# Reshaping a minibinder against a WapI family immunity protein

A loop tyrosine, with its broad aromatic ring and polar hydroxyl, is the most distinctive residue of this site on the target, a WapI family immunity protein from Eubacteriales. The rest of the site mixes acidic, basic and hydrophobic side chains.

Target sequence: MKHRLSTENFTIEIEINIFEQEIDYPINSTLNIYVESDKFGARTTMDIDIKEFAVFVCNLKHLYDFLDGSARLEEAYSIYNYIEFWGTGNGHIVVKGCLNNHCRNGFEQELSFENEFDQTYLKIFVKELYQFYKKYLHK

Starting minibinder, 70 residues: MIDLSKYPGVEFEKIKTTRKNRMKAQEEDGIYEVDLYIGGNHHIFSSKDTKIARAVLHEAVKIGTEYMKQ

This is the structural model for those sequences.
Amino acid sequence: MKHRLSTENFTIEIEINIFEQEIDYPINSTLNIYVESDKFGARTTMDIDIKEFAVFVCNLKHLYDFLDGSARLEEAYSIYNYIEFWGTGNGHIVVKGCLNNHCRNGFEQELSFENEFDQTYLKIFVKELYQFYKKYLHK
Amino acid sequence: MIDLSKYPGVEFEKIKTTRKNRMKAQEEDGIYEVDLYIGGNHHIFSSKDTKIARAVLHEAVKIGTEYMKQ
Repeated sequence: MKHRLSTENFTIEIEINIFEQEIDYPINSTLNIYVESDKFGARTTMDIDIKEFAVFVCNLKHLYDFLDGSARLEEAYSIYNYIEFWGTGNGHIVVKGCLNNHCRNGFEQELSFENEFDQTYLKIFVKELYQFYKKYLHK
Repeated sequence: MIDLSKYPGVEFEKIKTTRKNRMKAQEEDGIYEVDLYIGGNHHIFSSKDTKIARAVLHEAVKIGTEYMKQ
């Protein structure tokens, strides 16, 4: 299922394919991620542990509920791909990240982005993520 | 390194690279590919069998993790 957050100048869309038979391995899921920030966009994948993704979701829910802390999602071995959300303490959320394609011909494409939006844009995104993925917290 | 005799039908290639250490798995057109960048080399494993390719991925994660500890 795709999960989407859109503001006037920032969009993130994610979809996760979970390999349930691999739940005990450090990498067991593929996250498809699209980001558009101020008309610059990138689409790539992240190799993740669904249990660590569930922790990220809880941290994002905490950020939404209390406007405090941060939530960071990154690949365990490859640190090129990450996304992080932080609270500013005044009702705004800052998002920063870096997305890289895999390019075997030696050409790299990279998007580094930074944006800011009102915490209310997180409401539906967080609700959906928590509902769908909280069950992996104790796996 | 990965013992390919354990993984029937896996194709393997090794290329010099300047890219930083990383690992990636992806599928396109029914071919699953595992890419492992360590020690200035890009190791490429591909298979049409998803189960075999995922098994190779897990060995690659183990190798990459041990390399990063050195």

None of these binders was made or assayed; all structures and binding effects were computed.

The starting binder met the target through a loop (binder positions 19 and 20), its second strand (22 to 25), its third strand (33, 35 and 37) and its helix (54, 58 and 61). Every substitution below was in the binder. Each variant was built from, and compared with, the best design up to that point, called the current lead.

## 1. p.Arg22Lys/p.Tyr37Glu/p.Arg54Met

Binder Arg22 rested against target Tyr80, and binder Tyr37 hydrogen-bonded to target His102. Binder Arg54 lay against target Phe19 and formed a salt bridge with target Glu22.

The prediction marked this variant as strongly affinity-lowering. No reliable binding arrangement emerged. Methionine cannot form a salt bridge and glutamate lacks tyrosine's ring, but the loss could not be assigned to any one substitution.

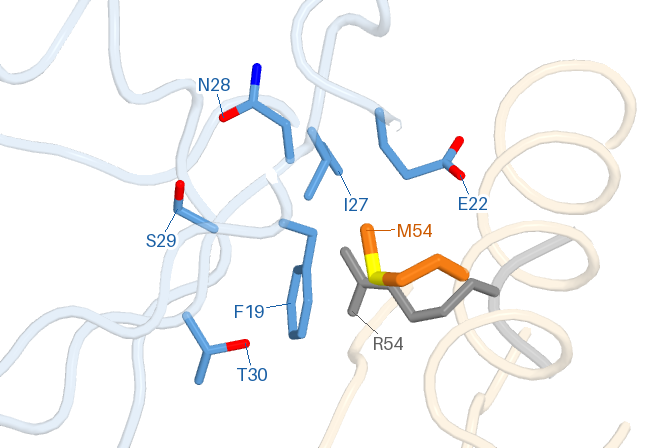
The p.Arg54Met site, with the old side chain gray, the new one orange and target residues, including Phe19 and Glu22, blue. The close-ups each come from a single predicted structure, whose polar contacts are dashed; a bond that most other predictions lack is treated as absent in the text.

## 2. p.Gln26Tyr

Gln26, on the binder's second strand, only grazed target His102.

The variant was predicted to associate far less readily than the current lead. It could not be placed on the target with confidence. A rigid ring may have been too bulky here, although the faint original contact offered little explanation.

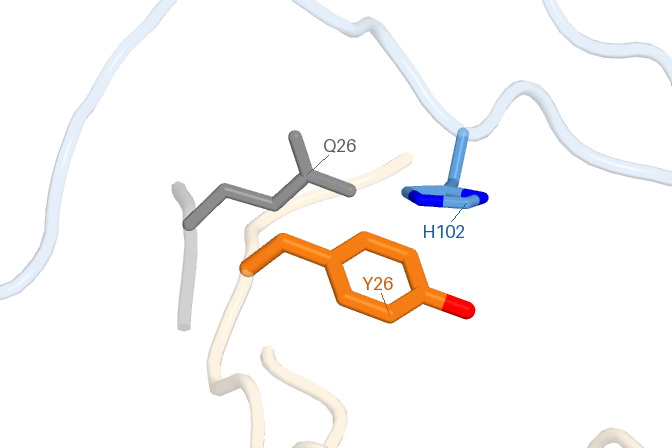
The p.Gln26Tyr site beside target His102.

## 3. p.Arg54His

This substitution changed only binder Arg54, the helix residue that met target Phe19 and Glu22.

Predicted affinity fell steeply relative to the current lead, and no dependable complex was obtained. Histidine is shorter than arginine and mostly neutral, so it probably could not replace the charge pairing with target Glu22.

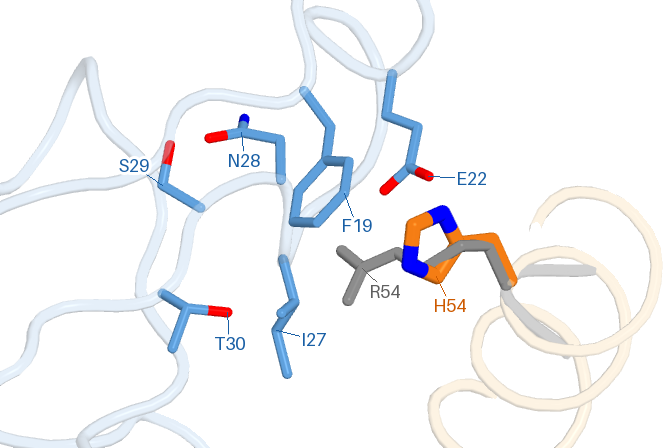
The p.Arg54His variant laid onto the earlier design's pose, near target Phe19, Glu22 and Ile27.

## 4. p.Lys24Gly/p.Gln26Thr/p.Arg54Phe

Binder Lys24 hydrogen-bonded to the backbone and side chain of target Thr45 and paired with target Glu75. Binder Gln26 brushed target His102, while binder Arg54 engaged target Phe19 and Glu22.

This combination was computed to be strongly affinity-lowering, and the starting design remained the current lead. The variant's position on the target was uncertain. Removing both positive charges was a plausible cause, and glycine may also have loosened the strand, but these effects could not be separated.

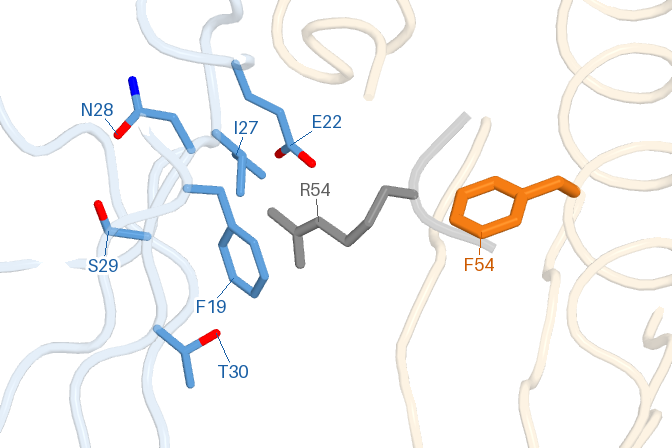
The p.Arg54Phe site, with the variant laid onto the earlier design's pose, near target Phe19 and Glu22.

## 5. p.Ala25Thr

Ala25, on the binder's second strand, held target Asp47 through a backbone hydrogen bond alone.

The variant was predicted to bind more readily than the current lead, and replaced it. Threonine kept the backbone bond, added a side-chain hydrogen bond and nestled against target Asp47. Elsewhere, binder Thr65 gained a hydrogen bond to target Tyr77, while binder Lys24 lost one to target Thr45. Threonine probably suited the position because it favors strands and offers a hydroxyl to a nearby carboxylate.

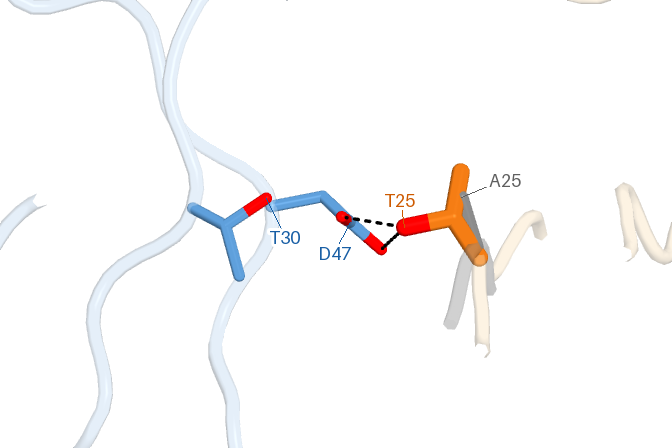
The p.Ala25Thr site with target Thr30 and Asp47.

## 6. p.Arg54Phe

In the new lead, binder Arg54 still met target Phe19 and Glu22 and also hydrogen-bonded to the backbone of target Ile27.

Modelled affinity decreased against the current lead. The phenylalanine lay among target Phe19, Glu22, Tyr25, Ile27 and Asn28, but arginine's polar bonds were gone. Binder His58 also let go of target Glu22, and binder Arg19 lost its salt bridge to target Glu108. Broader packing, even with some new contacts elsewhere, apparently did not repay these losses.

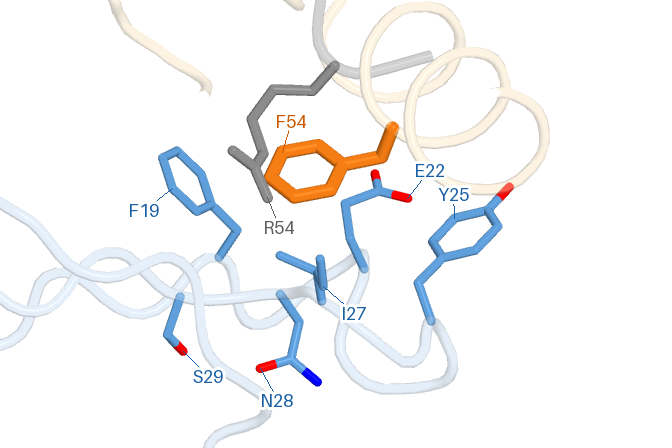
The p.Arg54Phe site with target Phe19, Glu22, Tyr25 and Ile27.

## 7. p.Arg54Ala

Binder Arg54, which reached target Phe19, Glu22 and Ile27, was exchanged for alanine.

The prediction classed this variant as strongly affinity-lowering, with no trustworthy bound structure. Alanine suits helices well, so the likely problem was at the interface: a methyl group supplies neither arginine's reach nor its charge.

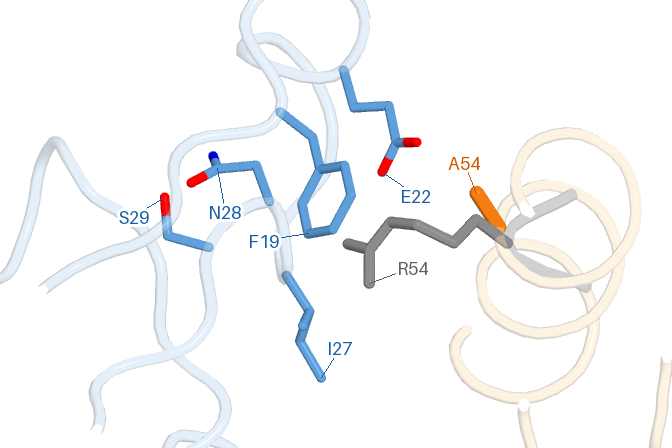
The p.Arg54Ala variant laid onto the earlier design's pose, near target Phe19, Glu22 and Ile27.

## 8. p.Arg54His

Histidine again replaced binder Arg54, the partner of target Phe19 and Glu22, this time with binder Thr25 present.

The variant was expected to associate far less readily than the current lead. Its placement was again unreliable, suggesting that the added bond to target Asp47 could not make up for the missing arginine.

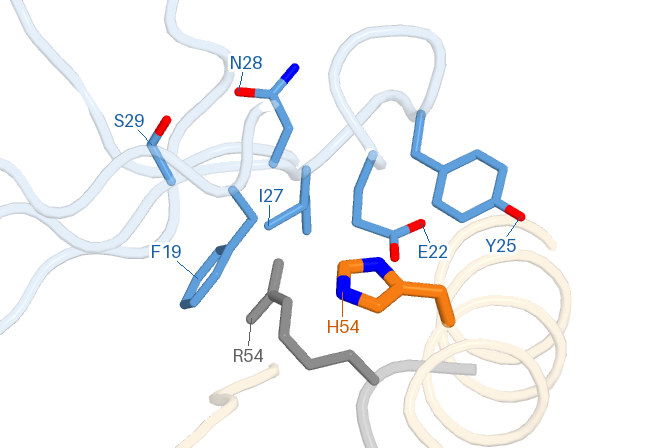
The p.Arg54His site with target Phe19, Glu22 and Tyr25.

## 9. p.Gly64Tyr

Gly64, in the binder's helix, had no consistent contact with the target.

Predicted affinity rose greatly, and the variant became the current lead. The new ring settled against target Tyr77. Binder Leu57 now touched target Ile27 and binder Lys24 regained its bond to target Thr45, although binder Asp35 released target His102 and binder Arg19 lost a bond to the backbone of target Cys103. Aromatic packing probably drove the gain, and replacing a flexible glycine may also have steadied the helix.

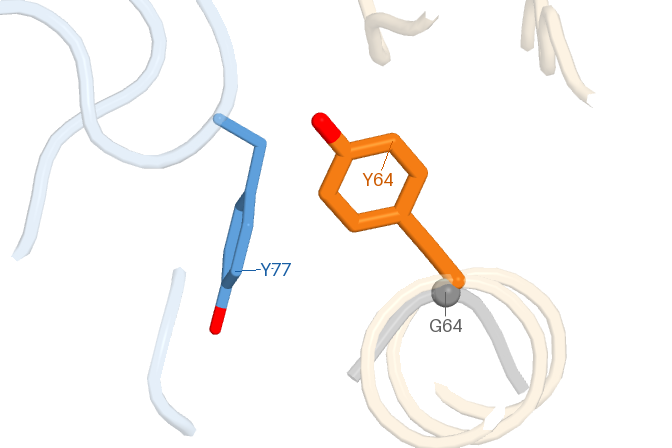
The p.Gly64Tyr site beside target Tyr77.

## 10. p.Gln26Arg/p.Tyr37Ile/p.Thr50Gln

Binder Gln26 skimmed target His102, to which binder Tyr37 was hydrogen-bonded. In the helix, binder Thr50 scarcely reached target Phe19.

The variant was predicted to associate more readily than the current lead, and all three substitutions were carried forward. Binder Arg26 bonded to the backbone of target His102 and lay along target Arg104, despite their like charges. Binder Gln50 leaned on target Phe19, whereas binder Ile37 made no lasting contact. The longer side chains at 26 and 50 may have outweighed the lost tyrosine bond, but none of the three was examined alone.

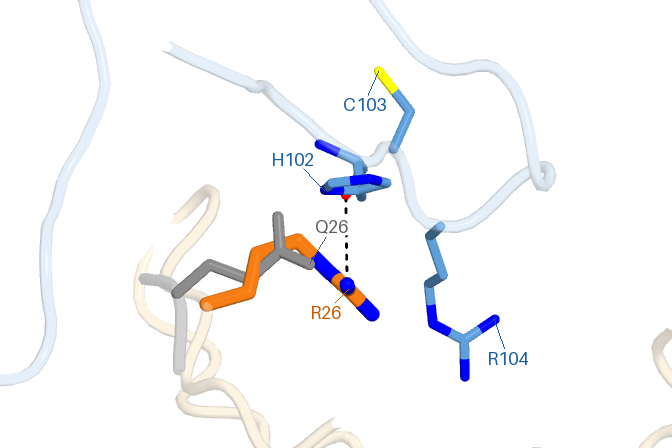
The p.Gln26Arg site with target His102, Cys103 and Arg104.

## 11. p.Arg22Ile/p.Thr25His/p.Thr65Val

Binder Arg22 lay against target Ser78, Tyr80 and His102, hydrogen-bonding to the histidine. Binder Thr25 held target Asp47, and binder Thr65 by now only brushed target Tyr77.

This set was computed to be strongly affinity-lowering. Binder Ile22 touched only target Tyr80, and binder His25 kept only the backbone bond to target Asp47. Binder Val65 made contact with target Tyr77, but binder Lys24 lost part of its hold on target Thr45 and Glu75. The combined loss of polar bonds along the strand was the likely cause.

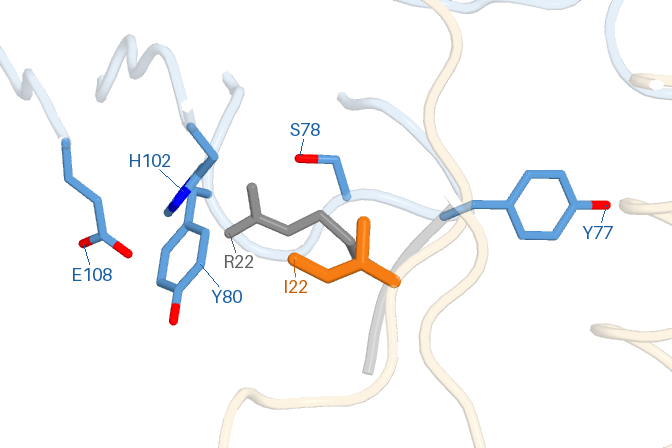
The p.Arg22Ile site with target Ser78, Tyr80 and His102.

## 12. p.Arg19Ile

From its loop, binder Arg19 hydrogen-bonded to the backbone of target Gly106 and formed a salt bridge with target Glu108.

Computed affinity dropped sharply relative to the current lead. Isoleucine found no stable partner, and binder Arg22 and Met23 lost their packing against target His102 and Tyr77, respectively. Target Arg104 swapped a salt bridge from binder Glu13 to binder Glu28. A side chain with neither charge nor hydrogen-bond donor probably left the loop untethered.

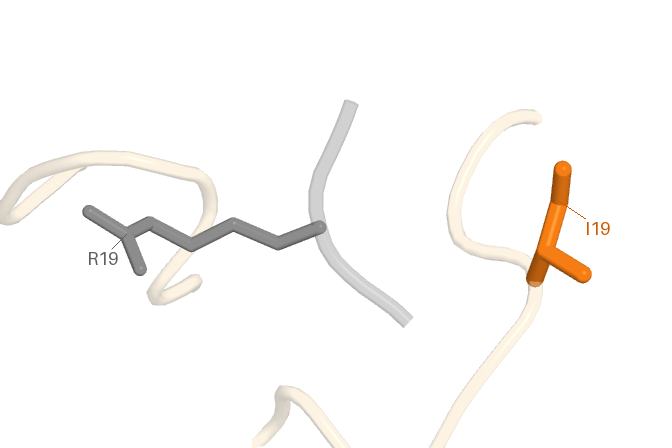
The p.Arg19Ile site, with the old binder laid onto the new pose and no target residue close enough to draw.

## 13. p.Lys24Tyr

Binder Lys24 hydrogen-bonded to target Thr45 and bridged the carboxylates of target Asp47 and Glu75.

The variant was predicted to bind far less readily than the current lead. Tyrosine only grazed target Asp47 and His102, and the binder shifted. Binder Arg22 took over the lysine's partners, while binder Arg19 lost its bonds to target Gly106 and Glu108. The acidic patch seemed to draw in a replacement positive charge at the expense of other contacts.

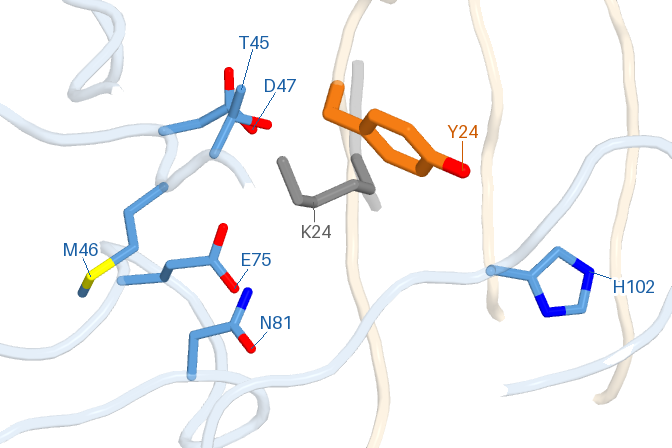
The p.Lys24Tyr site with target Thr45, Asp47, Glu75 and His102.

## 14. p.Arg19Lys

Lysine replaced binder Arg19, the loop residue bonded to target Gly106 and Glu108.

The prediction marked this variant as affinity-preserving, and the current lead kept its arginine. Lysine reproduced both the hydrogen bond and the salt bridge. Taken with the isoleucine result, this suggested that the position needed a long, positively charged donor, and that either basic residue could serve.

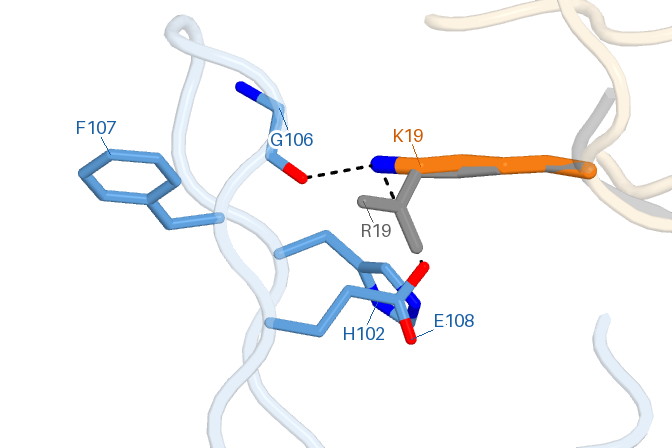
The p.Arg19Lys site with target Gly106, Phe107 and Glu108.

## 15. p.Met23Val

Met23, on the binder's second strand, rested against target Tyr77, and their backbones shared a hydrogen bond.

Predicted affinity increased, making this variant the current lead. Valine made the same contacts, so these did not explain the gain. One possibility is that its branched, less flexible side chain helped hold the strand in its binding shape.

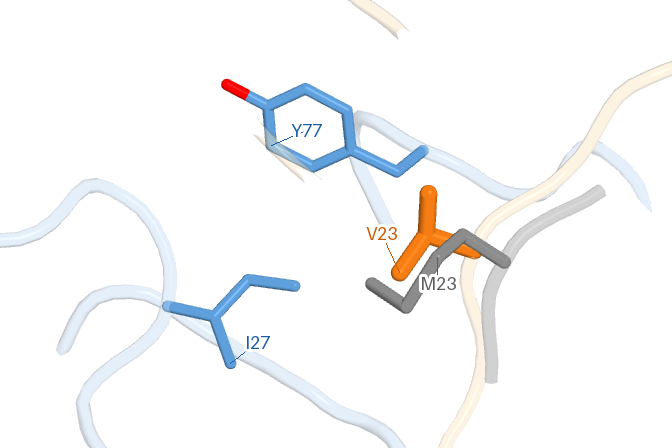
The p.Met23Val site with target Ile27 and Tyr77.

## 16. p.Asn21Asp

Asn21, in the binder's loop, made only glancing contact with target Tyr77.

The variant was expected to associate about as readily as the current lead and was not carried forward. Aspartate remained just as peripheral, which probably explained why its charge mattered little. Binder Arg19 gained contact with target His102, and binder Lys20 a backbone hydrogen bond to target Tyr80, without evident benefit.

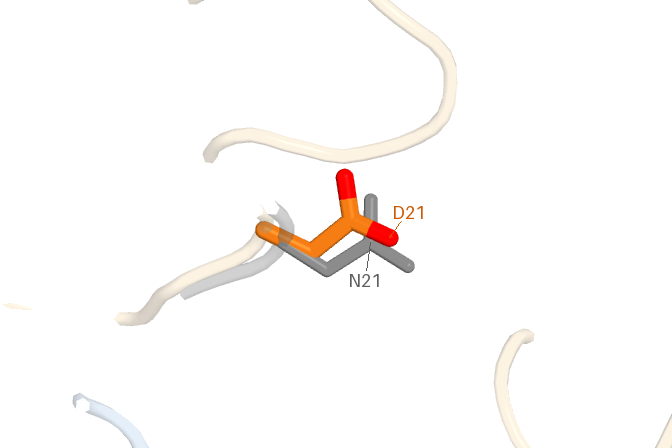
The p.Asn21Asp site, with no target residue close enough to draw.

## 17. p.Lys24Arg/p.Glu33Asp/p.Arg54Lys

Binder Lys24 engaged target Thr45, Asp47 and Glu75. On the third strand, binder Glu33 lay against target Arg104 in a salt bridge, and binder Arg54 met target Phe19 and Glu22.

Although every charge was conserved, the variant was computed to be strongly affinity-lowering. Binder Lys54 kept the arginine's contacts and binder Asp33 kept its salt bridge, but binder Arg24 lost the lysine's bonds and hardly touched the target. Binder His58 also lost its hydrogen bond to target Glu22. A poor fit of the broad guanidinium group at position 24 was plausible, though no variant isolated it.

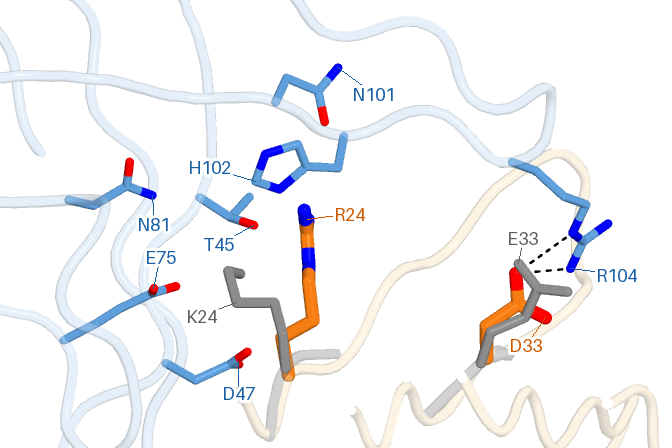
The p.Lys24Arg/p.Glu33Asp sites with target Thr45, Asp47, Glu75 and Arg104.

## 18. p.Thr25Arg

Binder Thr25 sat against target Asp47, bonding through both backbone and side chain.

Modelled affinity fell far below that of the current lead. Arginine kept the backbone bond but reached over to target Phe19 and Glu22, the partners of binder Arg54. Binder Gln50, His58 and Val61 lost their packing against target Phe19, Glu22 and Pro26, respectively. Despite its new salt bridge, the long side chain probably crowded the helix contacts while giving up threonine's close fit.

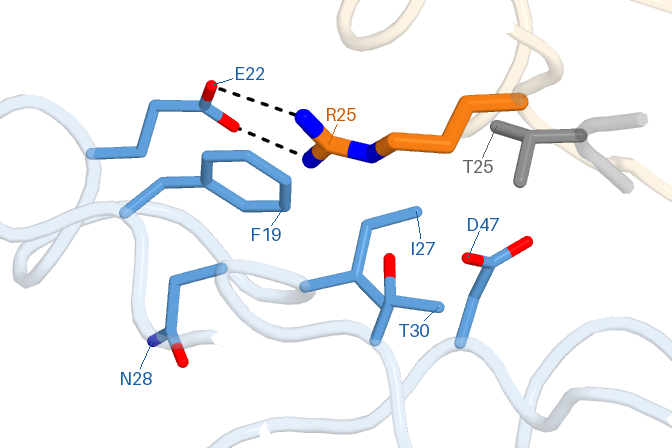
The p.Thr25Arg site with target Phe19, Glu22 and Asp47.

## What this target wants from a binder

The best design was variant 15, predicted to bind far more strongly than the start. It carried p.Met23Val/p.Ala25Thr/p.Gln26Arg/p.Tyr37Ile/p.Thr50Gln/p.Gly64Tyr, and its interface was modelled with confidence.

Final sequence: MIDLSKYPGVEFEKIKTTRKNRVKTREEDGIYEVDLIIGGNHHIFSSKDQKIARAVLHEAVKIYTEYMKQ

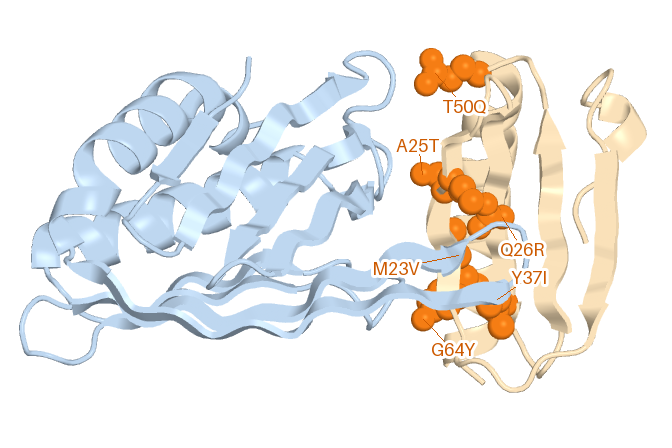
The whole final complex, with the target pale blue, the binder pale orange and the side chains that differ from the start as orange spheres.

Along the binder's second strand, the predictions favored closely fitted side chains: valine at 23 against target Tyr77, lysine at 24 among target Thr45, Asp47 and Glu75, and a small hydroxyl-bearing threonine at 25 for target Asp47. In the preceding loop, they favored arginine or lysine at 19 for target Gly106 and Glu108. Binder Arg22 and Glu33 added polar contacts, though neither was varied alone, and binder Arg26, Ile37 and Gln50 were supported only as a group.

On the helix, the predictions favored arginine at 54, against target Phe19 and Glu22, and a tyrosine ring at 64, against target Tyr77. Between these, binder Leu57, His58 and Val61 covered the target loop bearing Tyr25, Pro26 and Ile27.

The predictions disfavored uncharged replacements at binder positions 19, 24 and 54, a long side chain at 25 and tyrosine at 26. They also counselled against trusting conserved charge or extra packing alone, since variants offering either still lost predicted affinity when established hydrogen bonds and salt bridges disappeared.